Engineer: The target is a PilZ domain-containing protein from Spirochaetia: MGGGSRNREDNLSQEKRQHPRLPFKRQLTIFAESPQLKKTIEYDATGINLSRGGILLSSRADFAEGTRCTLTFHDVNESTVSRTGIIRRVQTPPDMNLPEPEHLYGIEFDDLISEEALATMIGTTS

The starting minibinder is: GAADDRNRYRRYVVEYEGEEYRVVYFPDEGVAFVSLRDGVRPVSAHEVLEAFPPELQRRILRVIAQ

This is the structural model for those sequences.
């Protein structure tokens, strides 16, 4: 393929390197504004995977894309860790015929987690 | 295709011991939601597959791996 005349500065390959997403199957708490209740609620959530930049989690709570949230991770090195972020994606499985459907939330953290903090969160259960 | 939407999902029905389980798989996220025919157990793929009997887990994994 003859595409060698373009300079390397116009590609985004370096910016496409993403922080790896690691399995993170832990219970956590999400605080965010409920559009129906018009106030901040606290609700249970289940982690799915975690990276330095964000988390994929599920919850039955109904939150909107663009909502700011606080996540509370329990039992991280015998302590509680909180992170703030924004809900970037909401996915809801269709046709499950449930009174309260389960939602999948992609959340971007306001600040990157350090590599050391990430390792502590995924590898420590004590 | 008609959409560059990464919210695509695939639906399956898996039969196990006379019960039908609905499965909705989000391939971009690697997550499946599994519910009984009457809507009893919606869970993430990792929780569902760890919580269900091994034979049911295997059947679900087969359909979503296609």
């Amino acid at each position: 393929m003859g595409g060698g005349s373009r300079n390397r500065e116009d590609n985004l390959s370096q910016e496409k390197r993403q922080h790896p997403r690691l399995p993170f199957k832990r219970q956590l708490t999400i605080f965010a504004e409920s559009p129906q209740l018009k106030k901040t609620i606290e609700y249970d959530a289940t982690g799915i995977n975690l990276s330095r930049g964000g988390i994929l989690l599920s919850s039955r709570a109904d939150f909107a894309e663009g909502t700011r949230c606080t996540l509370t991770f329990h039992d991280v090195n015998e302590s509680t860790v909180s992170r703030t972020g924004i809900i970037r994606r909401v996915q809801t499985p269709p046709d499950m015929n449930l009174p309260e459907p389960e939602h999948l939330y992609g959340i971007e953290f306001d600040d990157l987690i350090s590599e050391e903090a990430l390792a502590t969160m995924i590898g420590t259960t004590s | 295709g008609a959409a560059d939407d990464r919210n695509r999902y695939r639906r399956y029905v898996v039969e196990y011991e006379g019960e039908e389980y609905r499965v909705v798989y989000f391939p971009d996220e690697g997550v499946a939601f599994v519910s009984l025919r009457d809507g009893v157990r919606p869970v993430s793929a990792h929780e569902v597959l760890e919580a269900f009997p091994p034979e049911l887990q295997r059947r679900i994994l087969r359909v979503i791996a296609q």

Analyst: All structures and binding outcomes here are computed, not measured.

Engineer: What do V31T and F33R do? Binder Val31 rests against target Ile48 and Leu104, and Phe33 against target Pro93, Glu102 and Leu104.

Analyst: The modelled interaction gets much weaker, with no reliable pose. Both mutations bring polar groups to a largely nonpolar patch, which probably makes it costly to bury.

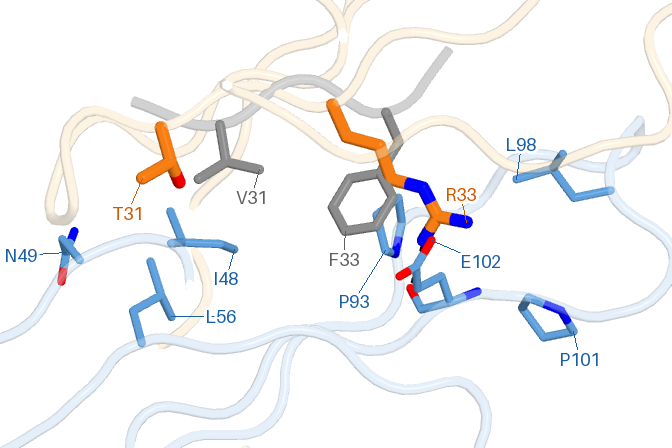
F33R and V31T near Ile48, Pro93 and Glu102, with old side chains gray, new ones orange and target residues blue. In every panel, a dashed line is a polar contact in that particular model; the text counts only contacts that most of the models share.

Engineer: How about R6K with F33I? Binder Arg6 only grazes target Arg89 and Gln91.

Analyst: This variant weakens the modelled interaction and leaves its placement uncertain. Isoleucine is nonpolar, but its branched shape may fit poorly where the ring sat.

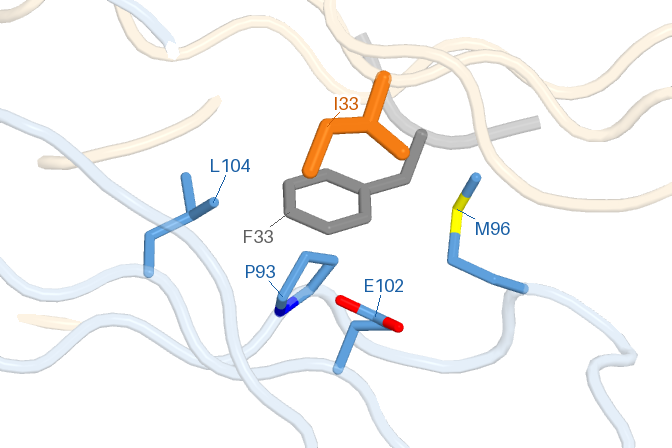
F33I beside target Pro93, Met96, Glu102 and Leu104.

Engineer: And Y9L with E29L? Binder Tyr9 lies on target Pro94. Glu29 touches target Leu56 and Leu104, forms a salt bridge with Arg89 and hydrogen-bonds to Gln91.

Analyst: The modelled interaction is weaker, and no dependable pose emerges. Leucine can form neither of glutamate's polar bonds, though losing the tyrosine ring could also matter.

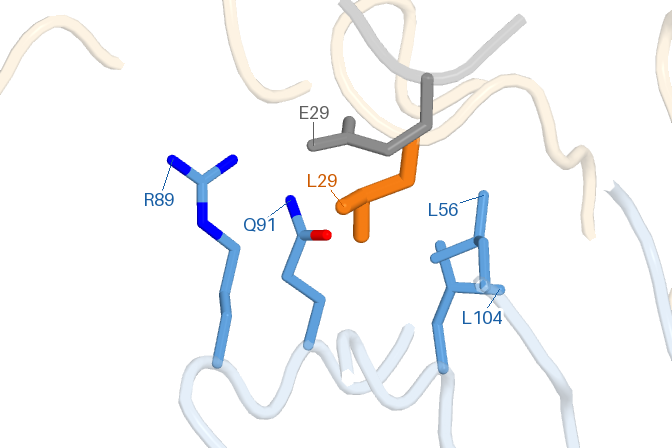
E29L overlaid on the earlier pose, near target Leu56, Arg89, Gln91 and Leu104.

Engineer: What if E29Q comes with F26S? Binder Phe26 covers target Gln91 and Pro93.

Analyst: Then the modelled interaction weakens sharply, without a trustworthy pose. Glutamine lacks the charge to pair with Arg89, and serine offers little packing surface. Either could be responsible.

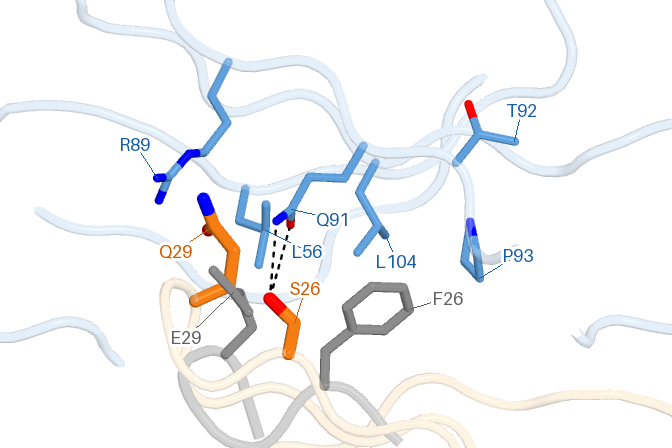
E29Q and F26S near target Arg89, Gln91, Pro93 and Leu104.

Engineer: F26Q and F33A replace both phenylalanines that contact target Pro93. What happens?

Analyst: The modelled interaction becomes far weaker, and the binder has no settled position. Removing both rings probably strips much of the nonpolar cover from that proline.

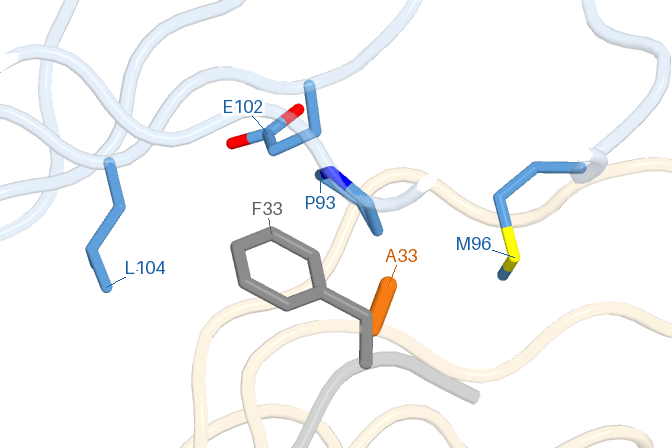
F33A overlaid on the earlier pose, near target Pro93, Met96 and Leu104.

Engineer: What about P27L and S44E? Neither original binder residue has a steady target contact.

Analyst: The modelled interaction gets stronger, and this variant becomes the parent sequence. Glu44 reaches target Ile48 and hydrogen-bonds to Asn49, plausibly because it is longer than serine. Leu27 makes no lasting contact, but neighboring Asp28 gains a salt bridge to target Arg89, so both mutations may contribute.

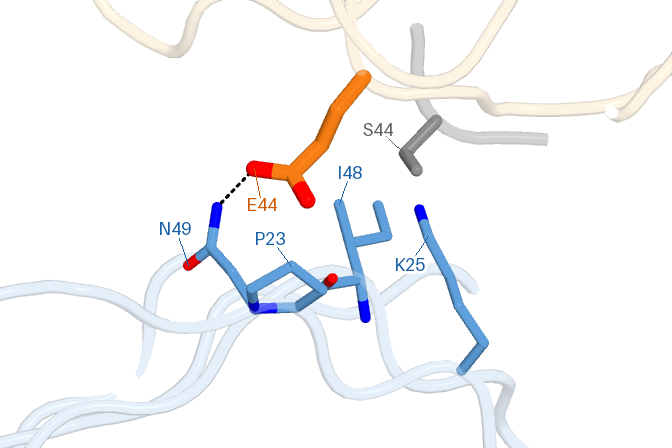
S44E near target Ile48 and Asn49, with the old binder overlaid on the new pose.

Engineer: Next come G39E and P42A. Binder Gly39 brushes target Leu98, and Pro42 sits against target Ser58.

Analyst: They strengthen the modelled interaction, and both join the parent sequence. The new side chains hardly touch the target. However, binder Ser35 now contacts target Met96 and hydrogen-bonds to its backbone, while binder Asp38 meets target Pro99. Replacing glycine and proline may let their strand settle differently.

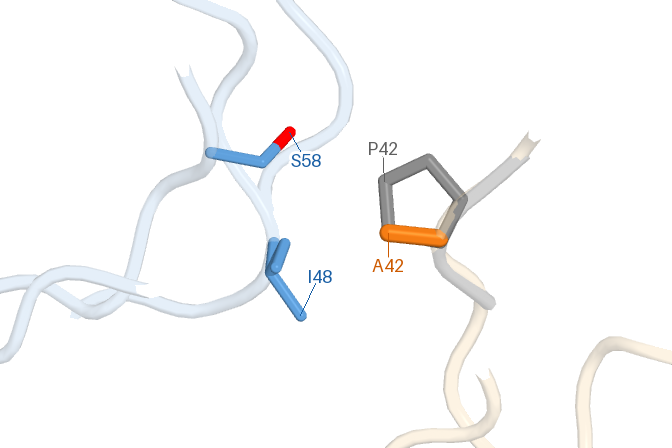
P42A beside target Ile48 and Ser58.

Engineer: How do V31R and V40W fare? Binder Val31 now touches target Ile48, and Val40 nestles against target Leu98 and Glu102.

Analyst: The result is a much weaker modelled interaction with no credible pose. Both replacements are far larger than valine, so crowding is a reasonable guess.

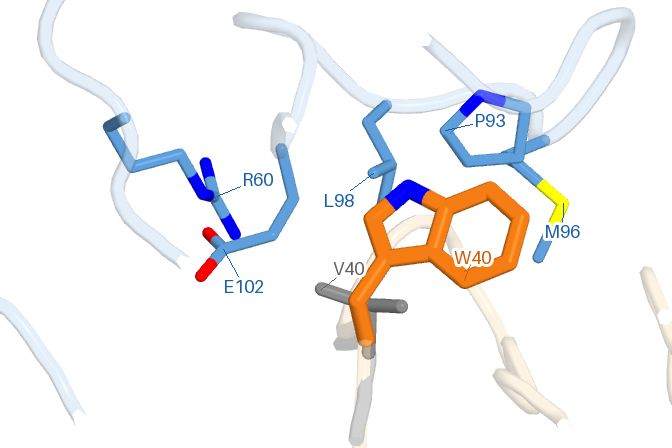
V40W overlaid on the earlier pose, near target Arg60, Leu98 and Glu102.

Engineer: And V40Y alone, at that same spot?

Analyst: The modelled interaction again gets much weaker. Tyrosine keeps valine's partners and adds hydrogen bonds to target Arg60 and the Glu102 backbone. Yet the Ser35 hydrogen bond and the Asp38 contact with target Pro99 disappear. The ring seems to gain its contacts at its neighbors' expense.

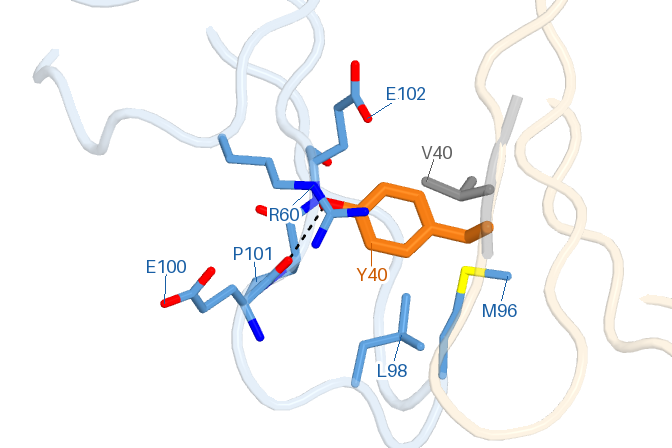
V40Y among target Arg60, Leu98 and Glu102.

Engineer: What about E29N with F33L? Binder Glu29 still pairs with target Arg89, and Phe33 touches target Pro93, Glu102, His103 and Leu104.

Analyst: A large weakening of the modelled interaction follows, and the pose is unreliable. Asparagine is short and neutral, so it cannot keep the salt bridge. Leucine's share of the loss is unclear.

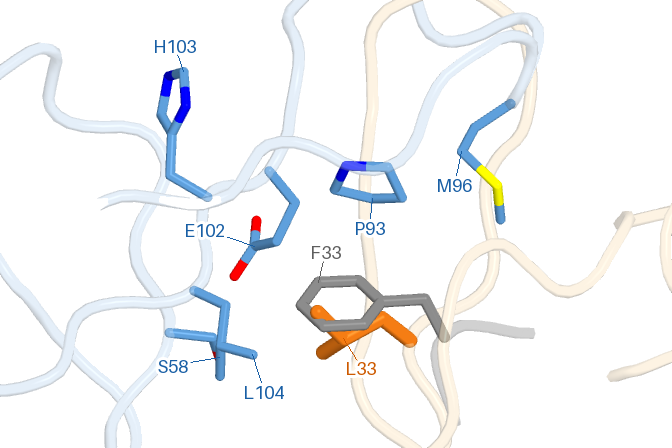
F33L overlaid on the earlier pose, near target Pro93, Glu102, His103 and Leu104.

Engineer: Suppose that phenylalanine changes through F33M, alongside R41E. Binder Arg41 has no regular partner on the target.

Analyst: The modelled interaction grows stronger, and the parent sequence takes both. Met33 lies against target Met96 and Glu102, and binder Ser35 shifts its packing to target Leu98. Flexible, unbranched methionine may fit where the other replacements could not. Glu41 makes no steady contact, but its changed charge could still help.

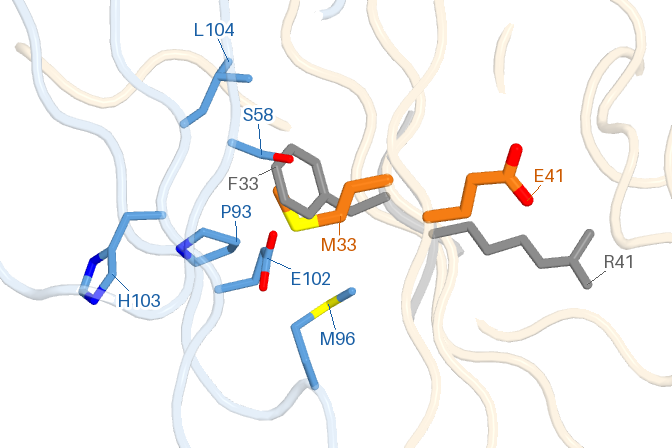
F33M and R41E, with target Pro93, Met96, Glu102 and Leu104.

Engineer: Does R59K matter? Binder Arg59 is in the helix, without a persistent target contact.

Analyst: The modelled interaction is essentially unchanged, so the parent sequence stays. Lysine keeps the charge and likewise stays clear of the target.

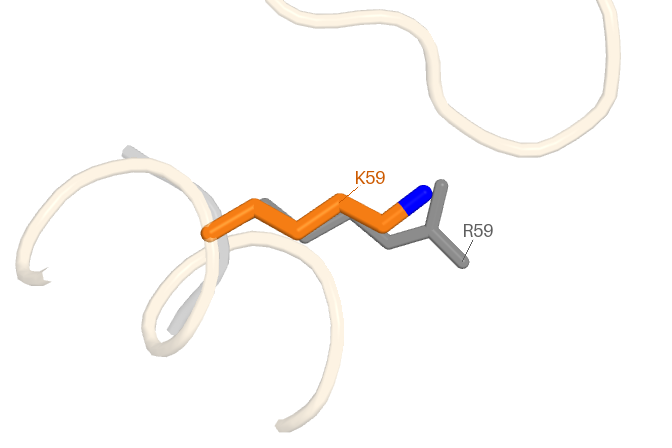
R59K, with no target residue close enough to draw.

Engineer: What of R8K and V40A? Binder Arg8 skims target Arg89 and Gln91, while Val40 still meets target Leu98 and Glu102.

Analyst: They leave the modelled interaction much weaker. Lys8 only grazes Gln91, and Ala40 keeps Leu98 but loses Glu102, suggesting that alanine underfills the site. Binder Glu29 also loses its hold on target Gln91 and Leu104.

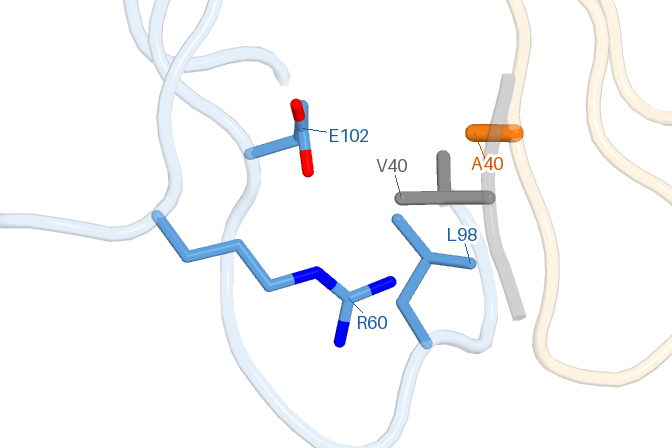
V40A near target Arg60, Leu98 and Glu102.

Engineer: And R22F with D38Y? Binder Arg22 leans on target Met96. Asp38 touches target Pro99, and its backbone hydrogen-bonds to target Arg60.

Analyst: The modelled interaction gets weaker. The old contacts survive, while Phe22 adds target Asn97 and Tyr38 adds target Leu98, so the contacts do not explain the loss.

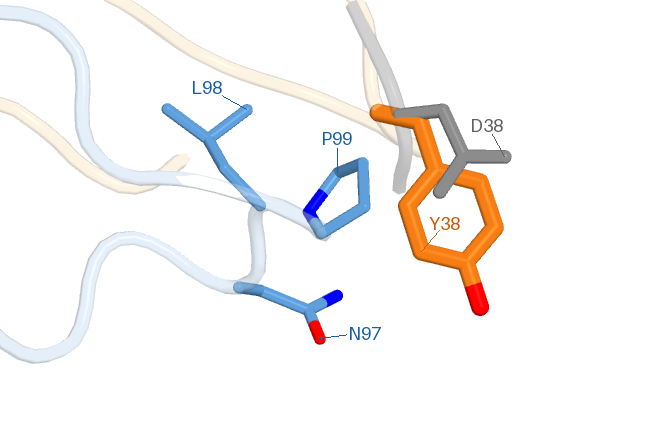
D38Y beside target Asn97, Leu98 and Pro99.

Engineer: What does H46E do? His46 sits in a binder loop with no steady target contact.

Analyst: It makes the modelled interaction stronger and is carried into the parent sequence. Glu46 has no stable contact either, but binder Glu44 now packs against target Asn49, and binder Glu50 against target Lys25. Extra negative charge may draw this loop toward the lysine.

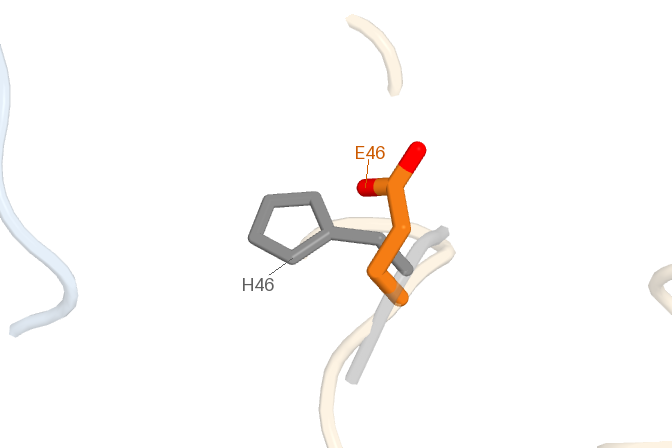
H46E, with no target residue near enough to show.

Engineer: How about V40I and E47K? Val40 has its usual partners, and binder Glu47 touches target Pro23 and forms a salt bridge with Lys25.

Analyst: The modelled interaction weakens greatly. Ile40 retains target Leu98 and Glu102, but Lys47 keeps only Pro23. Binder Val48 and Glu50 also let go of Lys25, although Glu41 pairs with it. Repulsion between the lysines is plausible, but isoleucine's extra bulk may contribute.

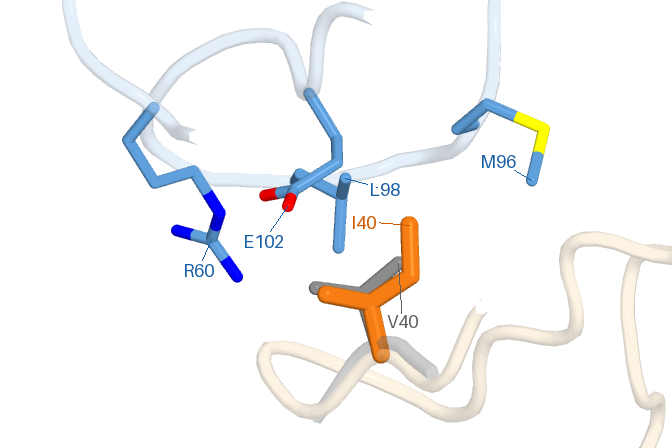
V40I near target Arg60, Met96, Leu98 and Glu102.

Engineer: What happens with Y9E and R22F? Binder Tyr9 now spans target Pro93 and Pro94, and Arg22 rests on target Met96.

Analyst: The modelled interaction is far weaker, with no convincing pose. Aromatic rings stack well on proline, and glutamate is probably a poor substitute. R22F also appeared in an earlier weaker variant, so it may share the blame.

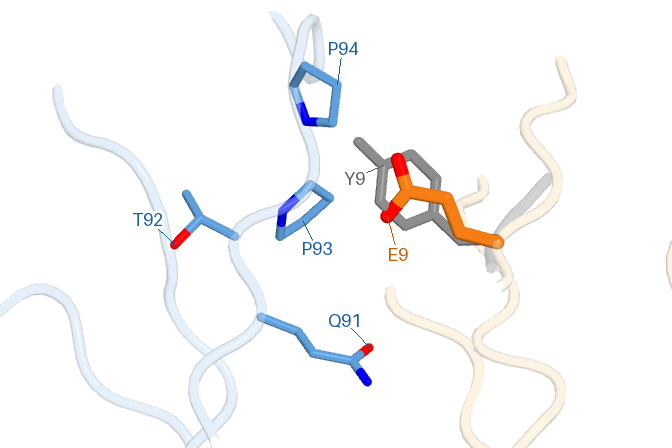
Y9E beside target Pro93 and Pro94.

Engineer: And R11A with F26M? Binder Arg11 forms a salt bridge with target Asp95, and Phe26 contacts target Gln91, Pro93 and Leu104.

Analyst: Together they make the modelled interaction much weaker. Met26 keeps the ring's partners, but Ala11 loses the salt bridge, a likely cost. Binder Tyr9 also slips off target Pro93, and the pairing of binder Glu47 with target Lys25 breaks.

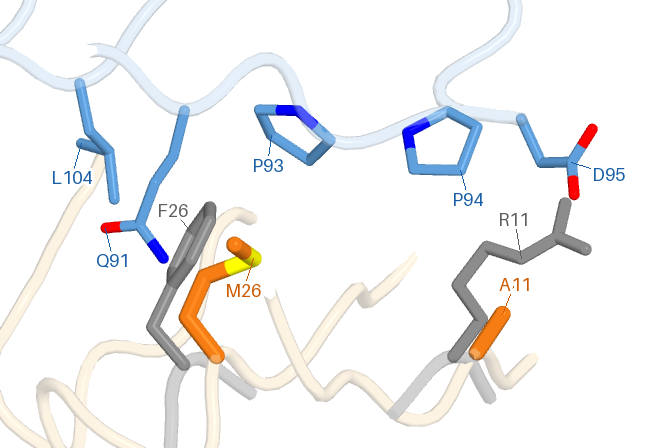
F26M and R11A near target Gln91, Pro93, Asp95 and Leu104.

Engineer: Which design comes out best overall?

Analyst: The one carrying P27L, F33M, G39E, R41E, P42A, S44E and H46E. Its modelled interaction is much stronger than the starting design's, and its predicted interface is confident: GAADDRNRYRRYVVEYEGEEYRVVYFLDEGVAMVSLRDEVEAVEAEEVLEAFPPELQRRILRVIAQ

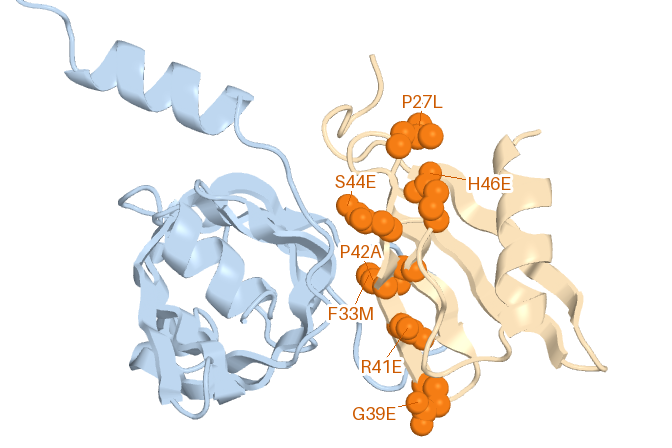
The final complex, with the target pale blue, the binder pale orange and changed side chains as orange spheres.

Engineer: What does this target want from a binder?

Analyst: The predictions favor nonpolar cover over the target's Pro93 to Leu98 loop, Ile48 and Leu104. The binder supplies it with aromatic Tyr9 and Phe26, flexible Met33, and compact valines at 24, 31 and 40, while Ser35 hydrogen-bonds to the loop's backbone.

Around that core, they favor complementary charges: binder Asp28 and Glu29 for target Arg89, Glu47 and Glu50 for target Lys25, and Arg11 for target Asp95. Binder Glu44 adds a hydrogen bond to target Asn49, and acidic Glu46 helps without direct contact.

They disfavor resizing Val40, putting polar side chains in the core, and removing or reversing the paired charges. Most mutations came in pairs, so these individual preferences are largely inferred, and extra contacts alone do not guarantee a stronger modelled interaction.